# A nanobody against a YhbY family RNA-binding protein

The surface this nanobody covers is made mostly of helices and adjoining loops, with glutamates set among nonpolar side chains. It belongs to a YhbY family RNA-binding protein from Candidatus Stercoripulliclostridium, and the sequence may represent one domain.

Target: MINSRQRSELRAMANGVEAIFQIGKAGVTEALAEELVGALKARELVKITVLRTAEGTMKELMDEVCTMTGADPVSVCGRKLVIYKAPEDRSKAKIKV

Starting nanobody: DVQLVESGGGLVQAGGSLRLSCAASGFTFSDHSMYWGRQAPGKGREWVSGILKVFDYPAYASSVKGRFTISRDNAKNTLYLQMNNLKPEDTALYYCVKLRPGGSFNLDDERNGNYWGQGTQVTVSS

The predicted pose of the binder on its target:
Amino acid sequence: MINSRQRSELRAMANGVEAIFQIGKAGVTEALAEELVGALKARELVKITVLRTAEGTMKELMDEVCTMTGADPVSVCGRKLVIYKAPEDRSKAKIKV
Amino acid sequence: DVQLVESGGGLVQAGGSLRLSCAASGFTFSDHSMYWGRQAPGKGREWVSGILKVFDYPAYASSVKGRFTISRDNAKNTLYLQMNNLKPEDTALYYCVKLRPGGSFNLDDERNGNYWGQGTQVTVSS
Repeated sequence: MINSRQRSELRAMANGVEAIFQIGKAGVTEALAEELVGALKARELVKITVLRTAEGTMKELMDEVCTMTGADPVSVCGRKLVIYKAPEDRSKAKIKV
Repeated sequence: DVQLVESGGGLVQAGGSLRLSCAASGFTFSDHSMYWGRQAPGKGREWVSGILKVFDYPAYASSVKGRFTISRDNAKNTLYLQMNNLKPEDTALYYCVKLRPGGSFNLDDERNGNYWGQGTQVTVSS
């Protein structure tokens, strides 16, 4: 789990992250979870758009995404979720926090 | 026909360990993510752990992280859950779960494409 200083730094970086994933009517699906795991391994910091067709609150969806992917929650801003996962080998981290 | 058969449950004292197994058949086991869910008496089903087929990536509910380890043996078509440092609140019927492709994570609704076994009972005494 990242600490509050690390989370603050990641939130600043999140402004430059393009949201390339969506949660829609089907919610957090197995296919989405698989894509997010792959993206987290490659990019460490990932932004997700929650479409208005999705059911549930932003908090509930963030909790579900983080549970399914093992990622840390970074921010919820409007209908955007930002999550972070450091690589298991921290020496290979692309983001230094 | 998808079949999931759990085993390895039992009665154990708090602090003890158990290893659950799930024998899977009726599908190409290695091509699918697999999950464990549980249901405590008088409560809804909850997600426990999953192993995604991509990278054999394990995930854990916060209540079990650090104590439980999910694994799979694709040669034996078997999913495992090693449960250590068991607590009374871990008492539940444990289910092996397979999601249908494109399905959402909802352990309580078979019509959303989930398959589950009959369950194996884990009882942790204080």

All structures and changes in binding here are computed, not measured. Numbering runs sequentially along each chain rather than following an antibody scheme. Substitutions are always in the binder, and each mutant is made from, and compared with, the running best.

## The CDR loops over the target's helices

Problem: Binder S33 in CDR1 hydrogen-bonds to target E30 and E34. Y57 in CDR2 rests on target V37 and T69, bonding to the latter's backbone. What does S33R+Y57L do?

Solution: Predicted binding is weaker, and the mutant has no reliable placement. Arginine may crowd the site and leucine cannot make tyrosine's side-chain hydrogen bond, but their effects cannot be separated.

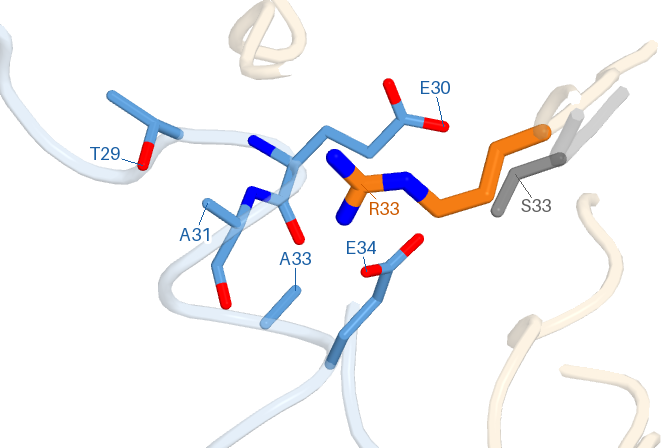
S33R overlaid near target E30 and E34, with the old side chain gray, the new one orange and target residues blue. In every panel, a dashed line is a polar contact in that particular model; some don't hold up in repeat predictions, and the text doesn't count them.

Problem: Binder F55 in CDR2 lies against target V37 and K41, and L99 in CDR3 against target E30. How does F55Y+L99H fare?

Solution: The pair is predicted to diminish binding, leaving the docking uncertain. Both substitutions add polar atoms to packing positions, and either could be responsible.

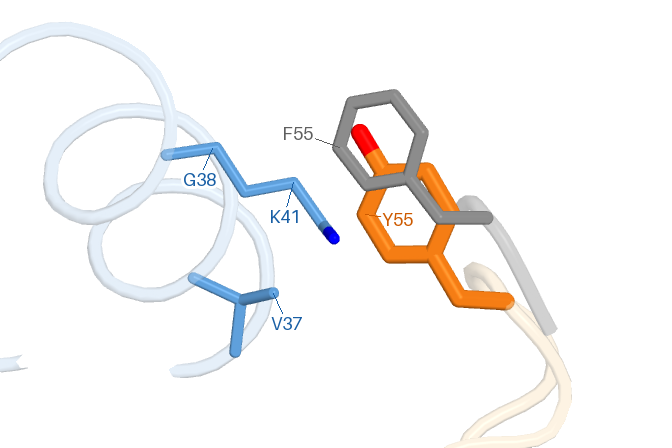
F55Y beside target V37, G38 and K41.

## CDR3 and CDR1 around target E30

Problem: Binder D109 in CDR3 makes no lasting contact with the target. Does D109N matter?

Solution: Predicted binding is much stronger, and this becomes the running best. N109 makes no lasting contact either, though binder S104 now touches target T29. Removing a negative charge may ease repulsion from the glutamate-rich surface, or the loop may settle differently.

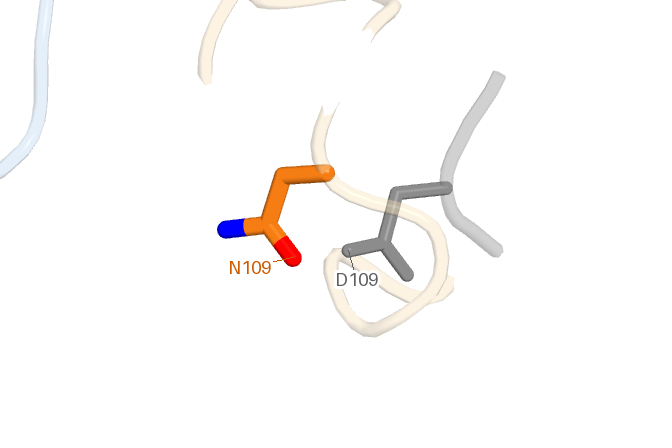
D109N, with no target residue near enough to draw.

Problem: In the running best, binder G103 in CDR3 shares a backbone hydrogen bond with target E30. What follows from G103Y?

Solution: It is predicted to diminish binding sharply, and no clear binding mode emerges. Glycine permits backbone angles that other residues resist, and the loop may need them here.

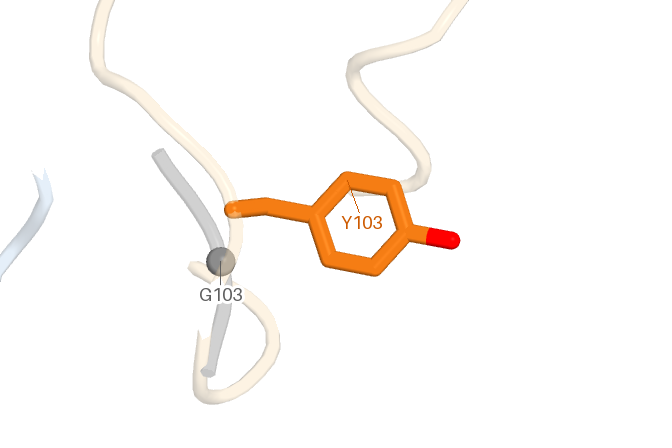
G103Y, with no target residue within drawing range.

Problem: Binder Y35 hydrogen-bonds to target E30 and presses against both E30 and M68. What happens with Y35F?

Solution: Predicted binding is far weaker, without a dependable pose. Phenylalanine keeps the ring and lacks only the hydroxyl, which suggests that the bond to target E30 matters.

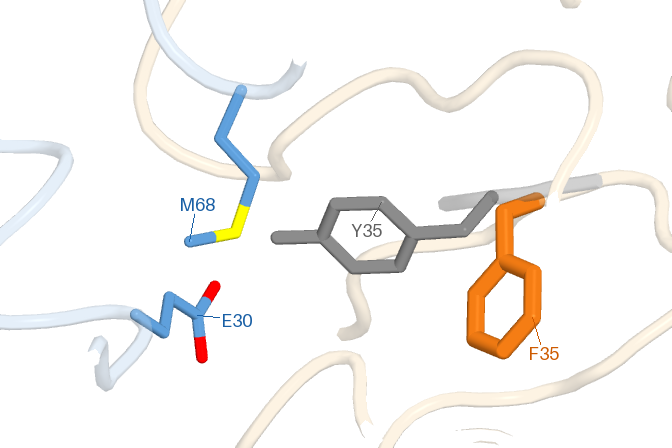
Y35F with target E30 and M68.

Problem: Binder S104 in CDR3 sits against target T29. What is the effect of S104T?

Solution: Predicted binding is much weaker, and the placement becomes doubtful. Threonine adds just a methyl group, but its branch may crowd the contact or strain the loop.

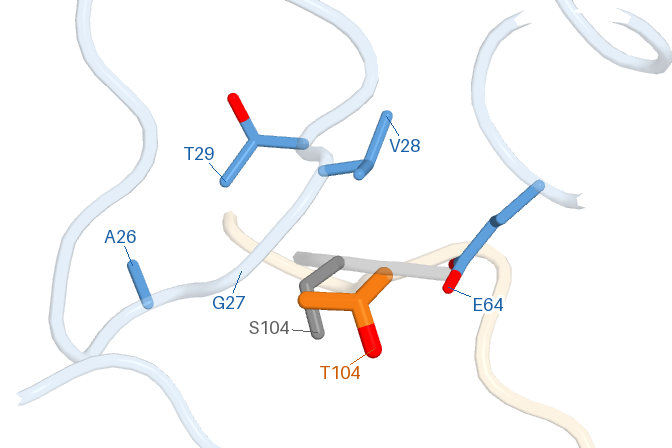
S104T near target V28, T29 and E64.

Problem: Binder S33 now only grazes target E30 and E34. How does S33K change things?

Solution: It is predicted to diminish binding greatly, with no settled pose. Although lysine complements the glutamates in charge, it may be too long for this spot.

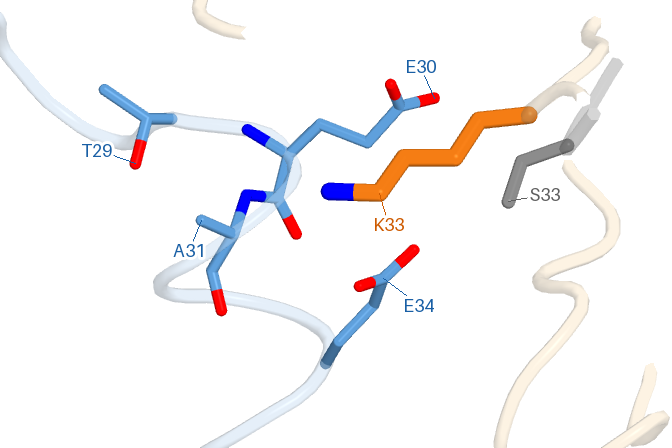
S33K overlaid beside target E30 and E34.

Problem: Binder L99 leans on target E30. What comes of L99K?

Solution: Predicted binding is far weaker, and the complex cannot be modelled with confidence. Leucine's compact, nonpolar shape probably suits this position better than a flexible, charged chain.

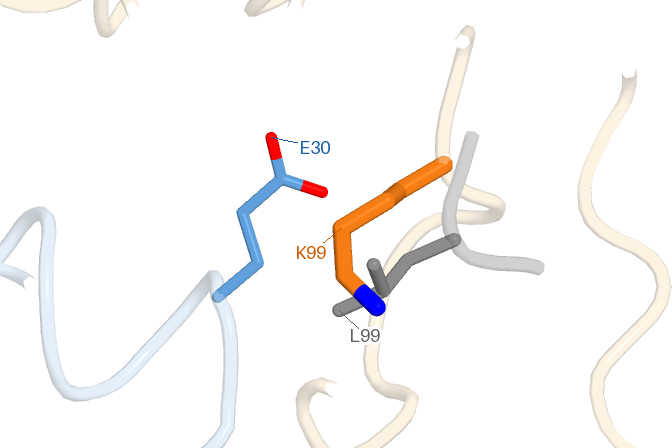
L99K next to target E30.

Problem: Binder F105 in CDR3 contacts target V28, T29, E30, A33 and M68, and its backbone bonds to that of V28. What does F105K do?

Solution: The substitution is predicted to diminish binding severely, leaving the pose unresolved. Lysine likely cannot replace a broad ring on this partly hydrophobic patch.

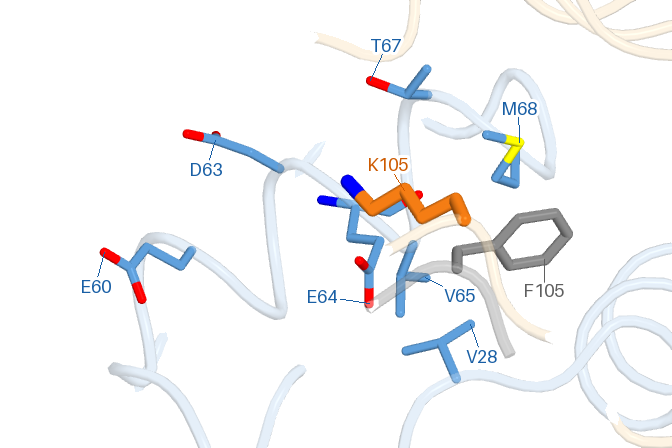
F105K overlaid near target V28, E64 and M68.

Problem: Binder S33 still just brushes target E30 and E34. How does S33Q compare?

Solution: Predicted binding is much weaker, with no trustworthy docking. Glutamine is neutral, so its result alongside lysine's points to size more than charge.

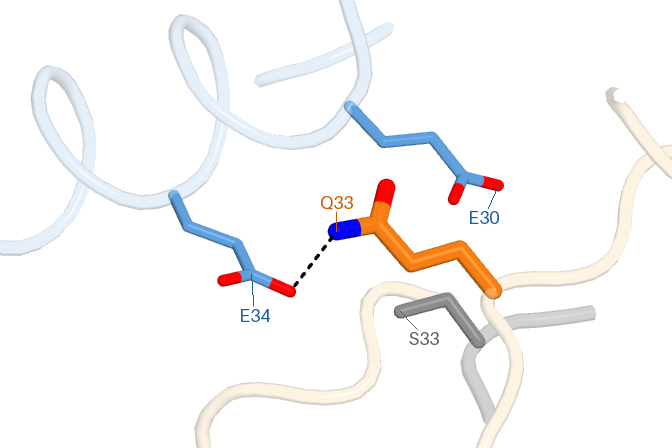
S33Q with target E30 and E34.

## The CDR3 flank and the CDR2 face

Problem: Binder E110 in CDR3 has no persistent target contact. What is expected of E110S?

Solution: It is predicted to boost binding and joins D109N in the running best. S110 has no persistent contact either, so direct interactions do not explain the gain. Once again, losing a negative charge may reduce repulsion at a distance.

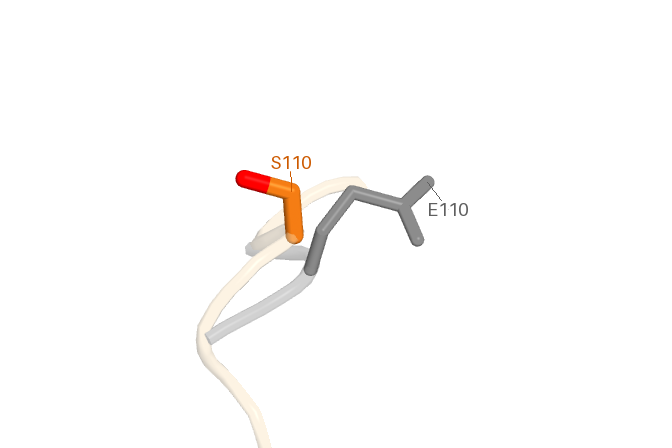
E110S, with no target residue close enough to show.

Problem: Binder L52 in CDR2 nestles against target A33 and V37. What results from L52A?

Solution: Predicted binding is far weaker, and the binder finds no definite position. The shorter alanine probably leaves a gap between nonpolar surfaces.

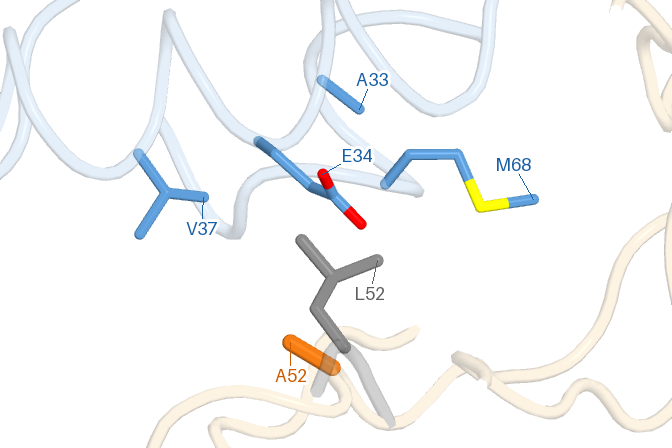
L52A overlaid near target A33, E34, V37 and M68.

## Binder positions facing target E34 and M68

Problem: Binder V54 touches target E34, and binder A59 touches target M68. How does V54Y+A59L fare?

Solution: Together they are predicted to diminish binding greatly, and the pose is uncertain. Both add bulk, and either may obstruct a close fit.

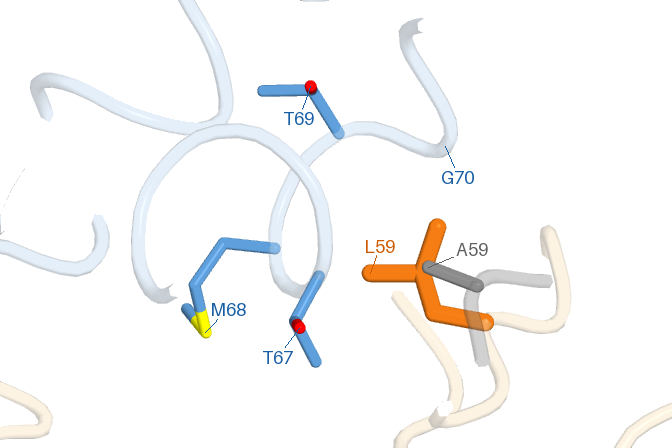
A59L beside target T67, M68, T69 and G70.

Problem: Binder Y35 bonds to target E30 and shares the contact with target M68 with binder A59. What does Y35R+A59Y do?

Solution: Predicted binding is much weaker, with no convincing placement. Arginine may not reproduce tyrosine's geometry, and a ring at 59 may not fit. This mutant cannot distinguish the two.

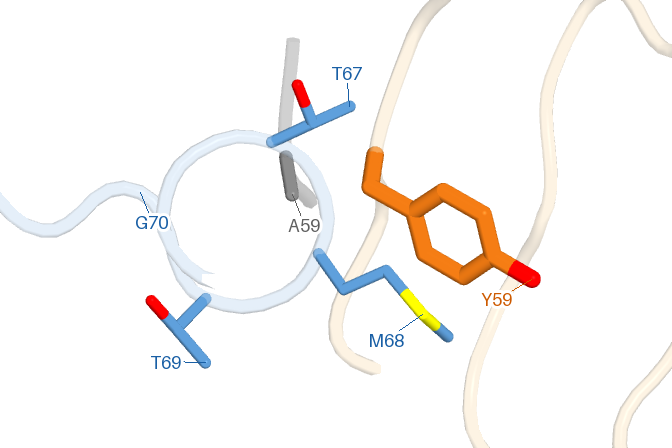
A59Y near target T67, M68 and T69.

Problem: In the running best, binder S33 hydrogen-bonds to target E34, while A59 meets target M68. What about S33Y+A59I?

Solution: The combination is predicted to diminish binding sharply, and no stable picture of the complex emerges. Crowding would fit the earlier results at both positions, although A59 is never changed alone.

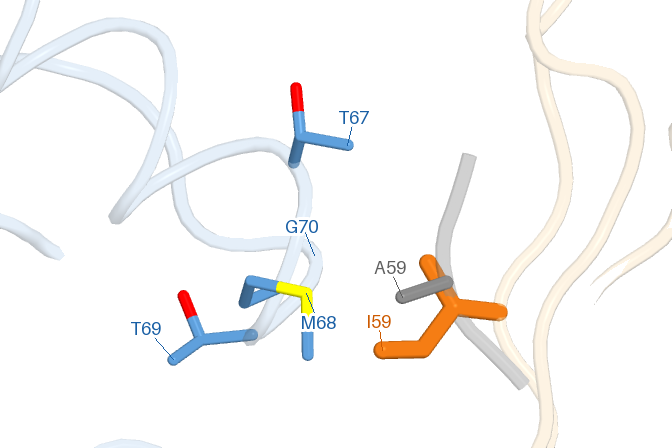
A59I alongside target T67, M68 and T69.

Problem: Binder S33 bonds to target E34, and Y35 bonds to target E30 while resting on E30 and M68. What follows from S33H+Y35N?

Solution: Predicted binding is weaker. H33 lies against target E30 and E34 without serine's hydrogen bond, while N35 bonds to E30 but loses tyrosine's packing. Elsewhere, binder W47 gains contact with target T67, binder Y57 leaves target K41, and binder Y60 loses a backbone bond to T67. The interface seems to shift around the two substitutions, and keeping a bond to E30 is not enough to compensate.

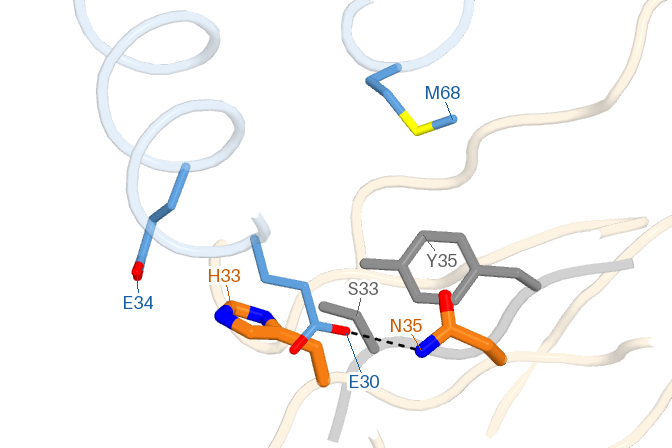
S33H+Y35N with target E30, E34 and M68.

## CDR3 between target V28 and E64

Problem: With E110S in place, binder F105 keeps its backbone bond to target V28 and its contacts with V28, T29, E30, A33 and M68. What does F105K do in this setting?

Solution: Predicted binding is again far weaker, and the pose is unreliable. The ring appears to matter in both backgrounds.

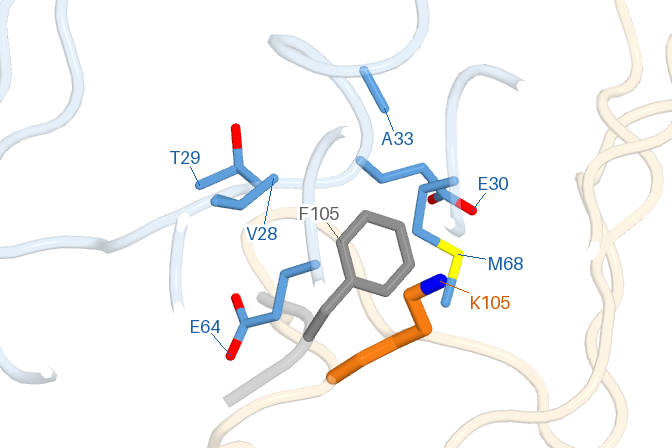
F105K overlaid among target V28, T29, E30, A33 and M68.

Problem: Binder H32 in CDR1 has no regular target contact, and N106 in CDR3 only skims target E55 and E64. How does H32N+N106R fare?

Solution: The pair is predicted to boost binding and is carried forward. N32 still has no regular contact, whereas R106 lies against target E55 and forms salt bridges with E60 and E64. Arginine's reach and charge plausibly explain the gain, but a contribution from H32N cannot be excluded.

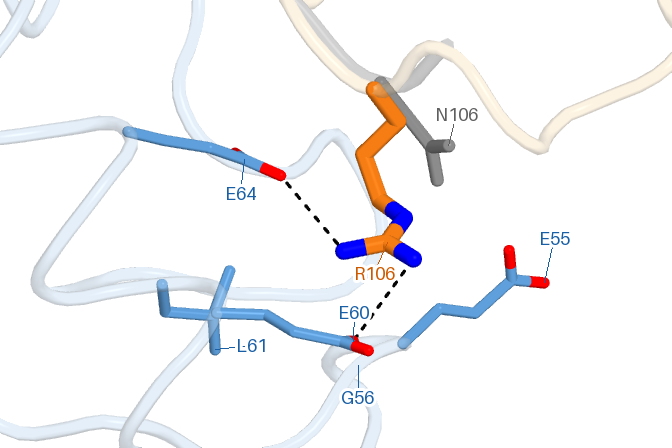
N106R near target E55, E60 and E64.

## What this target wants from a binder

The best design overall carries H32N+N106R+D109N+E110S. Its interface is modelled with confidence, and its predicted binding is much stronger than the starting nanobody's.

Final nanobody: DVQLVESGGGLVQAGGSLRLSCAASGFTFSDNSMYWGRQAPGKGREWVSGILKVFDYPAYASSVKGRFTISRDNAKNTLYLQMNNLKPEDTALYYCVKLRPGGSFRLDNSRNGNYWGQGTQVTVSS

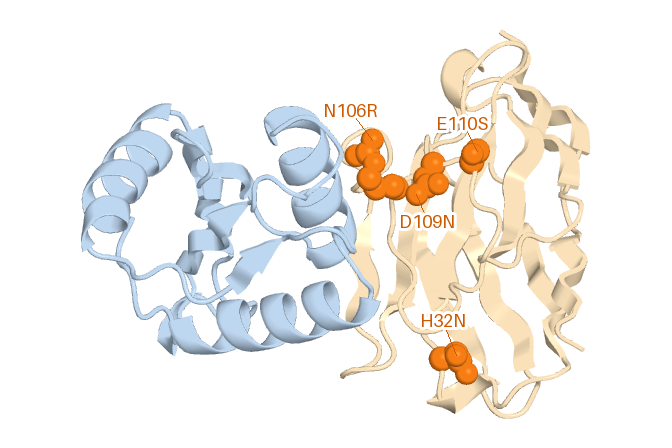
The final complex, with the target pale blue, the binder pale orange and side chains that differ from the start as orange spheres.

The predictions favor keeping the fit around target E30, A33 and M68. That means binder Y35 with both hydroxyl and ring, an aromatic F105, and leucines at 52 and 99. Binder F55 and Y57 cover target V37 and K41, and binder K53 forms a salt bridge with target E34, though none of these three is tested alone.

They also favor small binder residues: serine at 33 and 104, glycine at 103 and, less certainly, alanine at 59. Extra bulk at these positions is best avoided.

Finally, the predictions favor less negative charge in CDR3, with neutral residues at 109 and 110 and probably arginine at 106, facing target E60 and E64. Nearby glutamates alone do not justify a positive side chain, since lysine at binder position 33, 99 or 105 is predicted to diminish binding greatly.